The target was a DUF2591 domain-containing protein from Rhodocyclales, possibly a single domain of it: MRVTSLEGALLDFWVAKSESLKLLPEIPDAGQPHVNGSGCWHPDTYHPSSDWSQGGAIIADDWYAIEDALIEWFGLNWPFIKAITDTPLKWLMRAYVKTKFGDEVEDVEGLLPGQ

The starting nanobody (VHH), numbered sequentially along the chain, was: QVQLVESGGGLVQAGGSLRLSCAVSGRTDSTKAAGWFRQAPGKEREFVAGIFWAPDFPYVADSAKGRFTISRDNAKNSVYLQMDSLKPEDTALYYCAANVEFRYGNYNSPDYYDYWGQGTQVTVSS

Computed backbone of the complex, before any changes:
């Protein structure tokens, strides 16, 4: 699945995976991600791609990597692409996932809770 | 070194459909953006649609929105323009364009692209 196609709960899942990898880089990726150091990711409570209070912290911590990912996709003119700047949090979170997993991620139909 | 070859043009009745293809050869792992321009007799070359390659992200001119769809196939290193609901005013010579390095400037401009095909004629009869 192309990272640039992720949205909603699926994007939030991969953001949570990216956060788990950042905090615990030596642990094998075998299941549900852990966020905030306390428990498993859940679509009802973790919405970094639509909640600035959650996504903003990620951006603040990893801005240069996120910017580099957008530049790799779209070049230096990415801030002038209206489709990106109309939904900036979604695109910043996609770019964050790219910083950890590249341009494509595995399909996760069986990994999303309540899906 | 980089070569672009268009195909799929032709004559079609208004309301019909055509699919243009552009094969990119040479430095196939280097494409950053690709797109389609068109030129009617006596007019300037006009942007139709483009795609950022790595993110697989399309951008389409306002005149083509809802009617034309751009796509790419990374395995075939090819870009496609699906044209539906064709009108006589769509009659033009259609050019494929690409670059292998991002440039400053407007991605809707011919100057954004380094390499060009020879063009394929699209004629829409009324």

All structures and effects on binding were computed, and none was measured.

Mutant 1 combined p.Pro55Val and p.Phe57Tyr in CDR2 with p.Tyr104Arg in CDR3, and was expected to bind far more weakly than the starting template. It could not be placed reliably on the target. In the template, Pro55 lay against target Thr4, Trp73 and Phe74, Phe57 against target Phe74, Ala83 and Trp91, and Tyr104 against target Leu76. An added hydroxyl and a charge may have suited these largely nonpolar surfaces poorly.

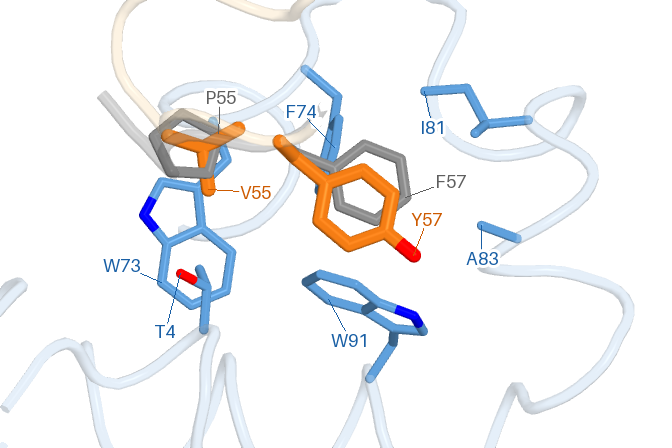
Mutations p.Pro55Val and p.Phe57Tyr near target Thr4, Trp73, Phe74 and Trp91, with old side chains gray, new ones orange and target residues blue. Throughout, dashed lines are the polar contacts of just the one model drawn; the description keeps to bonds found in a majority of the models.

Mutant 2, carrying p.Ala54Glu, p.Phe102Pro and p.Tyr104Ile, underperformed the template by a wide margin in silico. No dependable complex emerged. The backbone of binder Ala54 had hydrogen-bonded to target Arg2, while Phe102 had covered target Trp73, Phe74 and Gly75. Proline plausibly gave up that aromatic packing and constrained CDR3.

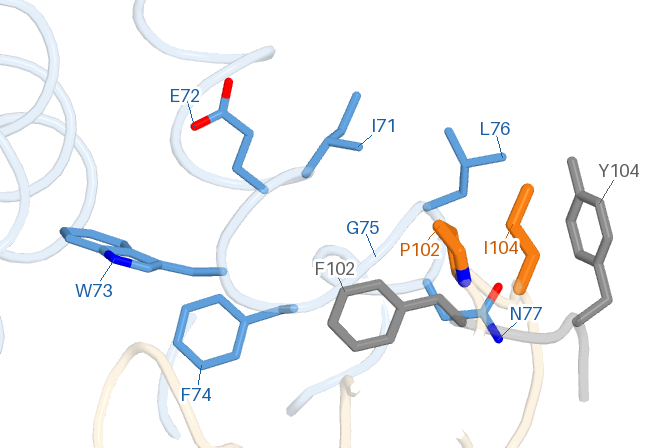
Mutations p.Phe102Pro and p.Tyr104Ile, overlaid on the template's pose beside target Trp73, Phe74, Gly75 and Leu76.

In mutant 3, p.Phe57Trp, p.Phe102Met, p.Arg103Lys and p.Tyr107Trp were together expected to reduce affinity sharply. The binding mode was unresolved. Binder Arg103 and Tyr107 had only grazed target Asn77 and Ile81, respectively, so the likelier causes were the larger ring at 57 and the missing ring at 102.

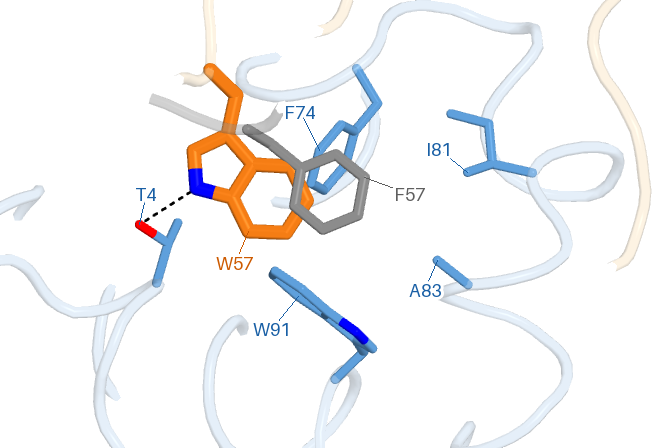
Mutation p.Phe57Trp with target Phe74, Ala83 and Trp91.

Mutant 4 introduced p.Phe52Pro, p.Asp56Gly, p.Gly105Arg and p.Tyr112Phe and was expected to be a much weaker binder. Its position on the target was uncertain. Binder Phe52 had rested on target Phe74 and Ile81, and the Gly105 backbone had hydrogen-bonded to target Asn77, whereas Asp56 and Tyr112 had made only marginal contact. Proline and glycine may also have altered the shape of CDR2.

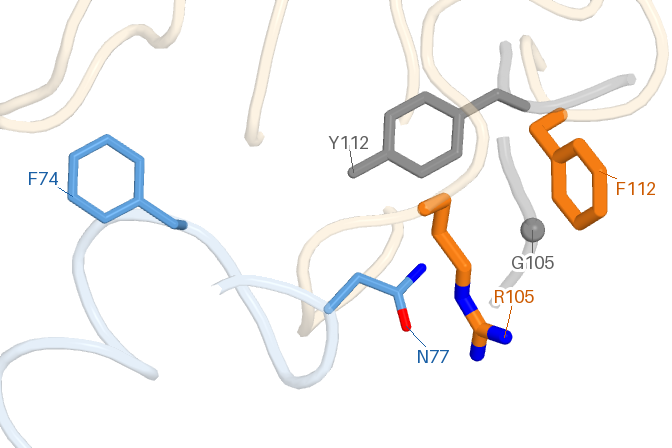
Mutations p.Gly105Arg and p.Tyr112Phe, superposed on the template's pose near target Phe74 and Asn77.

Mutant 5, with p.Ala54Ser, p.Pro55Ala, p.Phe102Tyr and p.Arg103Ser, outperformed the template in silico and replaced it. Ser54 kept the backbone bond to target Arg2, added a hydrogen bond to the target Glu72 backbone and packed against Trp73. Ala55 stopped packing on target Thr4 but retained its backbone bond there and its contacts with Trp73 and Phe74. Tyr102 shifted to target Leu76, which binder Tyr104 left, and Ser103 remained peripheral. In CDR1, the unchanged Lys32 now met target Phe74 and Gly75 and bonded to the Glu72 backbone. The new polar contacts may have helped, although no mutation was tested alone.

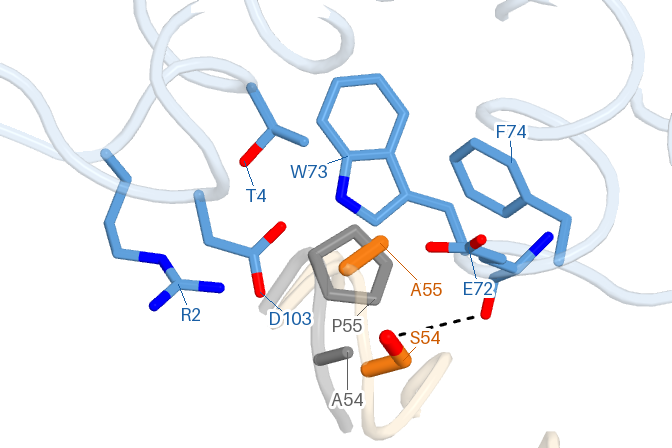
Mutations p.Pro55Ala and p.Ala54Ser with target Arg2, Thr4, Glu72, Trp73 and Phe74.

Mutant 6 added p.Lys32Arg, p.Phe57Leu and p.Tyr107Ser, a set expected to reduce affinity greatly. No credible pose was obtained. The mutations affected the newly engaged Lys32, the ring beside target Phe74 and Trp91, and Tyr107, which in this template packed against target Ile81. Leucine was still hydrophobic but perhaps a poor substitute for a flat ring among aromatic neighbors.

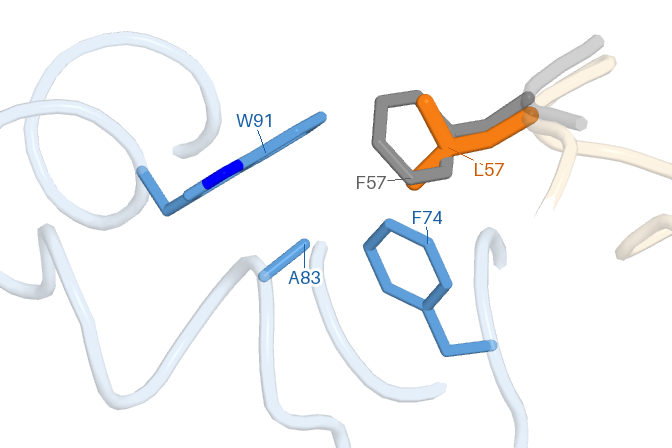
Mutation p.Phe57Leu beside target Phe74, Ala83 and Trp91.

With p.Phe52Gly, p.Asp56Asn and p.Phe57Met, mutant 7 markedly underperformed in silico. The complex could not be modelled with confidence. Both CDR2 phenylalanines had contacted target Phe74, and losing them together probably dismantled much of the hydrophobic interface. Binder Asp56 had touched target Arg2 only lightly.

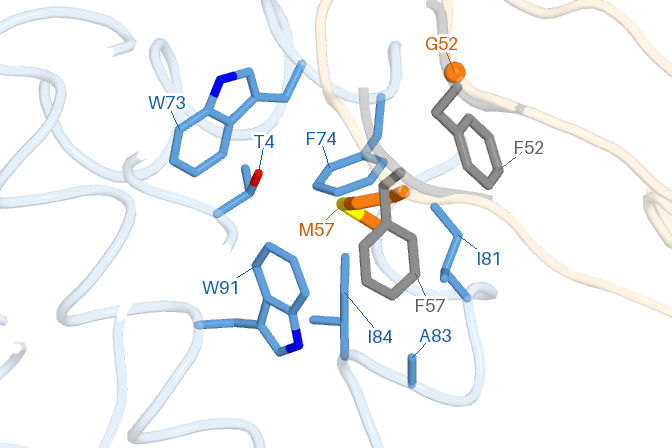
Mutations p.Phe57Met and p.Phe52Gly, laid onto the template's pose around target Phe74, Ile81, Ala83 and Trp91.

Mutant 8 comprised p.Phe57Met, p.Gly105His, p.Tyr107Val and p.Tyr112Asn and was expected to be a far weaker binder than the template. It too lacked a reliable pose. Besides removing the Phe57 ring, it altered binder Gly105 and Tyr112, which had engaged target Asn77, and shortened the side chain on target Ile81. Retaining Phe52 was therefore not sufficient.

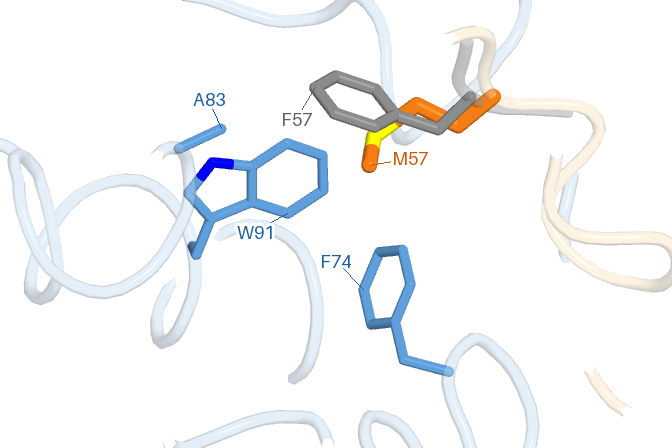
Mutation p.Phe57Met facing target Phe74, Ala83 and Trp91.

In mutant 9, p.Ser54Ala, p.Tyr102Trp and p.Tyr107Asp were expected to enhance affinity, and this sequence became the template. Trp102 covered target Trp73, Phe74 and Gly75 and hydrogen-bonded to the Ile71 backbone, while binder Tyr104 returned to target Leu76. The restored Ala54 lost the hydrogen bonds made by Ser54, Asp107 made no persistent contact, and binder Lys32 disengaged. Given those losses, the indole, which offers both a broad face and an NH donor, was the most plausible source of the gain.

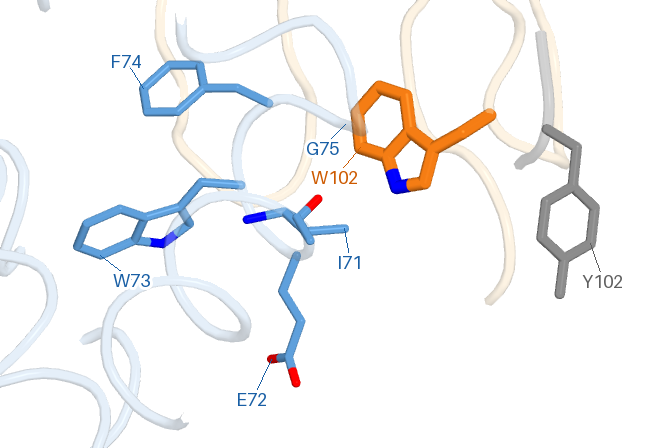
Mutation p.Tyr102Trp along target Ile71 to Gly75, with the previous binder laid onto the new pose.

Mutant 10 bore p.Trp102Phe, p.Ser103Lys, p.Gly105Asp and p.Asp107Arg and was expected to leave affinity essentially unchanged, so the template was retained. Phe102 preserved the packing on target Trp73, Phe74 and Gly75 without the bond to Ile71. Asp105 lost the backbone bond to target Asn77, but binder Lys103 and Tyr104 formed such bonds instead, possibly compensating. Arg107 brushed target Ile81, and binder Phe57 left target Ala83.

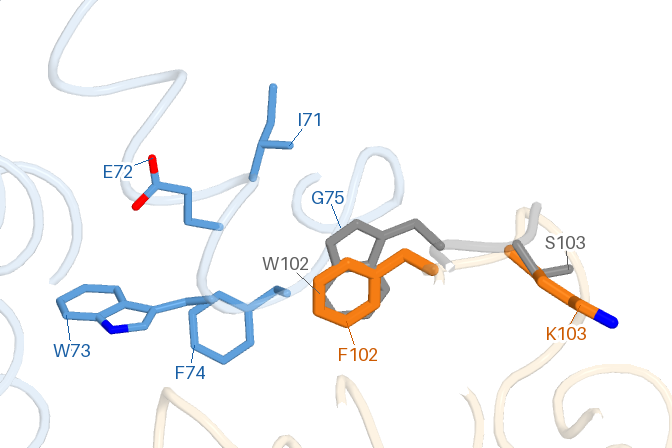
Mutations p.Trp102Phe and p.Ser103Lys with target Ile71, Trp73, Phe74 and Gly75.

Mutant 11, containing p.Thr31Ile, p.Tyr104Ser and p.Asp107Arg, was expected to be a stronger binder and was adopted as the template. Ser104 exchanged packing on target Leu76 for a backbone hydrogen bond to Asn77, perhaps letting CDR3 settle more favorably. Position 31 had no stable contact before or after, and Arg107 only skimmed target Ile81. Binder Phe57 lost its contact with target Ala83, and framework Arg72 approached the like-charged target Arg2, so the contacts explained the gain only in part.

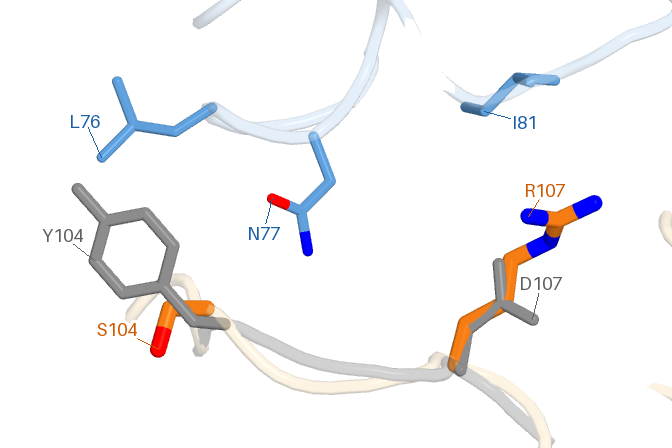
Mutations p.Tyr104Ser and p.Asp107Arg near target Leu76, Asn77 and Ile81.

Mutant 12 introduced p.Ala55Gly, p.Asp56Gln, p.Ser104Leu and p.Arg107Leu and underperformed severely in silico. No trustworthy arrangement was found. In this template, binder Asp56 formed a salt bridge with target Arg2, which neutral glutamine could not reproduce. Glycine also removed the methyl group facing target Trp73 and Phe74, and leucine added bulk where Ser104 had bonded to target Asn77.

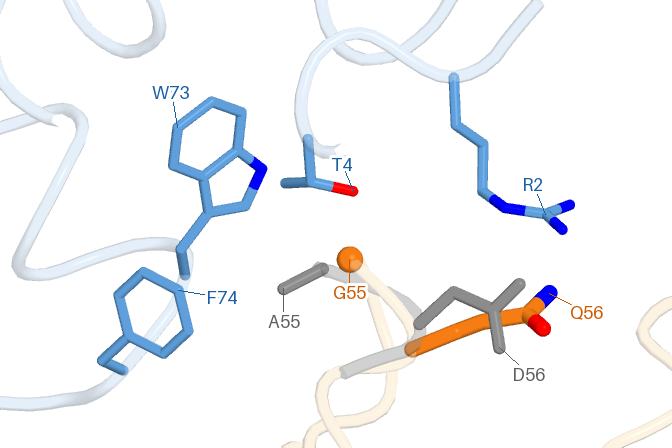
Mutations p.Ala55Gly and p.Asp56Gln, overlaid on the template's pose by target Arg2, Thr4, Trp73 and Phe74.

In mutant 13, p.Ala55Val, p.Asp56Gln and p.Ser104Leu were expected to reduce affinity substantially. Val55 packed against target Thr4, Trp73 and Phe74 but lost the backbone bond to Thr4, and Gln56 hardly reached target Arg2. Leu104 kept the bond to target Asn77 and added packing on Leu76, binder Phe57 regained target Ala83, and binder Arg72 moved away from Arg2. These gains apparently did not offset the lost hydrogen bond and salt bridge.

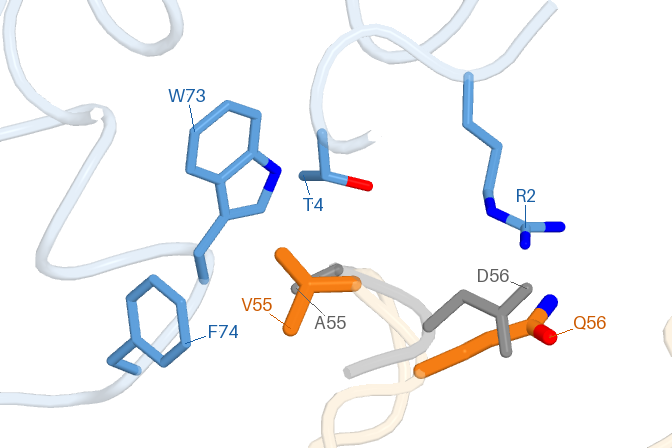
Mutations p.Ala55Val and p.Asp56Gln with target Arg2, Thr4, Trp73 and Phe74.

Mutant 14 combined p.Phe52Ile, p.Ala55Asn, p.Phe57Met and p.Trp102Lys and was expected to be a much weaker binder. Its placement was indeterminate. Every replaced residue had contacted target Phe74, so the mutations probably stripped that ring of its aromatic partners while bringing polar and charged groups close to it.

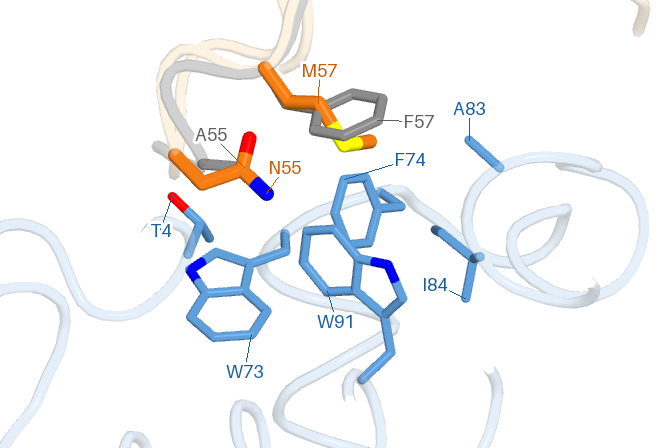
Mutations p.Ala55Asn and p.Phe57Met, superposed on the template's pose near target Thr4, Trp73, Phe74 and Trp91.

Mutant 15, with p.Phe52Val, p.Ala55Phe and p.Ser104Leu, greatly underperformed the template in silico. No convincing complex resulted. Valine may have been too short to span target Phe74 and Ile81, and phenylalanine too bulky to preserve the backbone bond to target Thr4. Leu104 had been compatible with the Asn77 bond in mutant 13, though its own effect remained unknown.

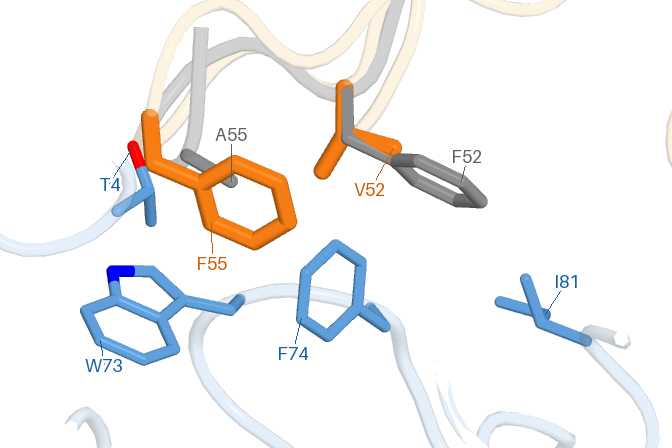
Mutations p.Ala55Phe and p.Phe52Val, laid onto the template's pose beside target Thr4, Trp73, Phe74 and Ile81.

Mutant 11 was the best design overall, far outperforming the starting nanobody in silico with a confidently modelled interface. It carried p.Thr31Ile, p.Pro55Ala, p.Phe102Trp, p.Arg103Ser, p.Tyr104Ser and p.Tyr107Arg relative to the start.

Its sequence was: QVQLVESGGGLVQAGGSLRLSCAVSGRTDSIKAAGWFRQAPGKEREFVAGIFWAADFPYVADSAKGRFTISRDNAKNSVYLQMDSLKPEDTALYYCAANVEWSSGNRNSPDYYDYWGQGTQVTVSS

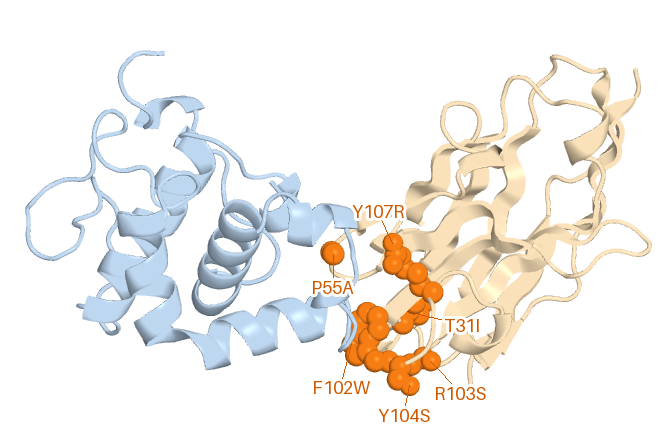
The final complex, with the target pale blue, the binder pale orange and side chains that differ from the start as orange spheres.

The predictions favored aromatic packing around target Phe74, bordered by polar contacts. On the binder, this meant phenylalanine at 52 against target Phe74 and Ile81, phenylalanine at 57 against Phe74 and Trp91, and an aromatic residue at 102, preferably tryptophan, which also bonded to the target Ile71 backbone. At the edges, they favored a compact Ala55 with its backbone bonded to target Thr4, an acidic Asp56 paired with target Arg2, and small residues at 104 and 105 with their backbones bonded to target Asn77. Binder positions 103 and 107 accepted varied side chains.

The changes to avoid, on these predictions, were replacing Phe52 or Phe57, removing the ring at 102, placing glycine or a branched or bulky residue at 55, and neutralizing Asp56. Because every mutant carried several mutations, each of these preferences remained an inference from combined effects.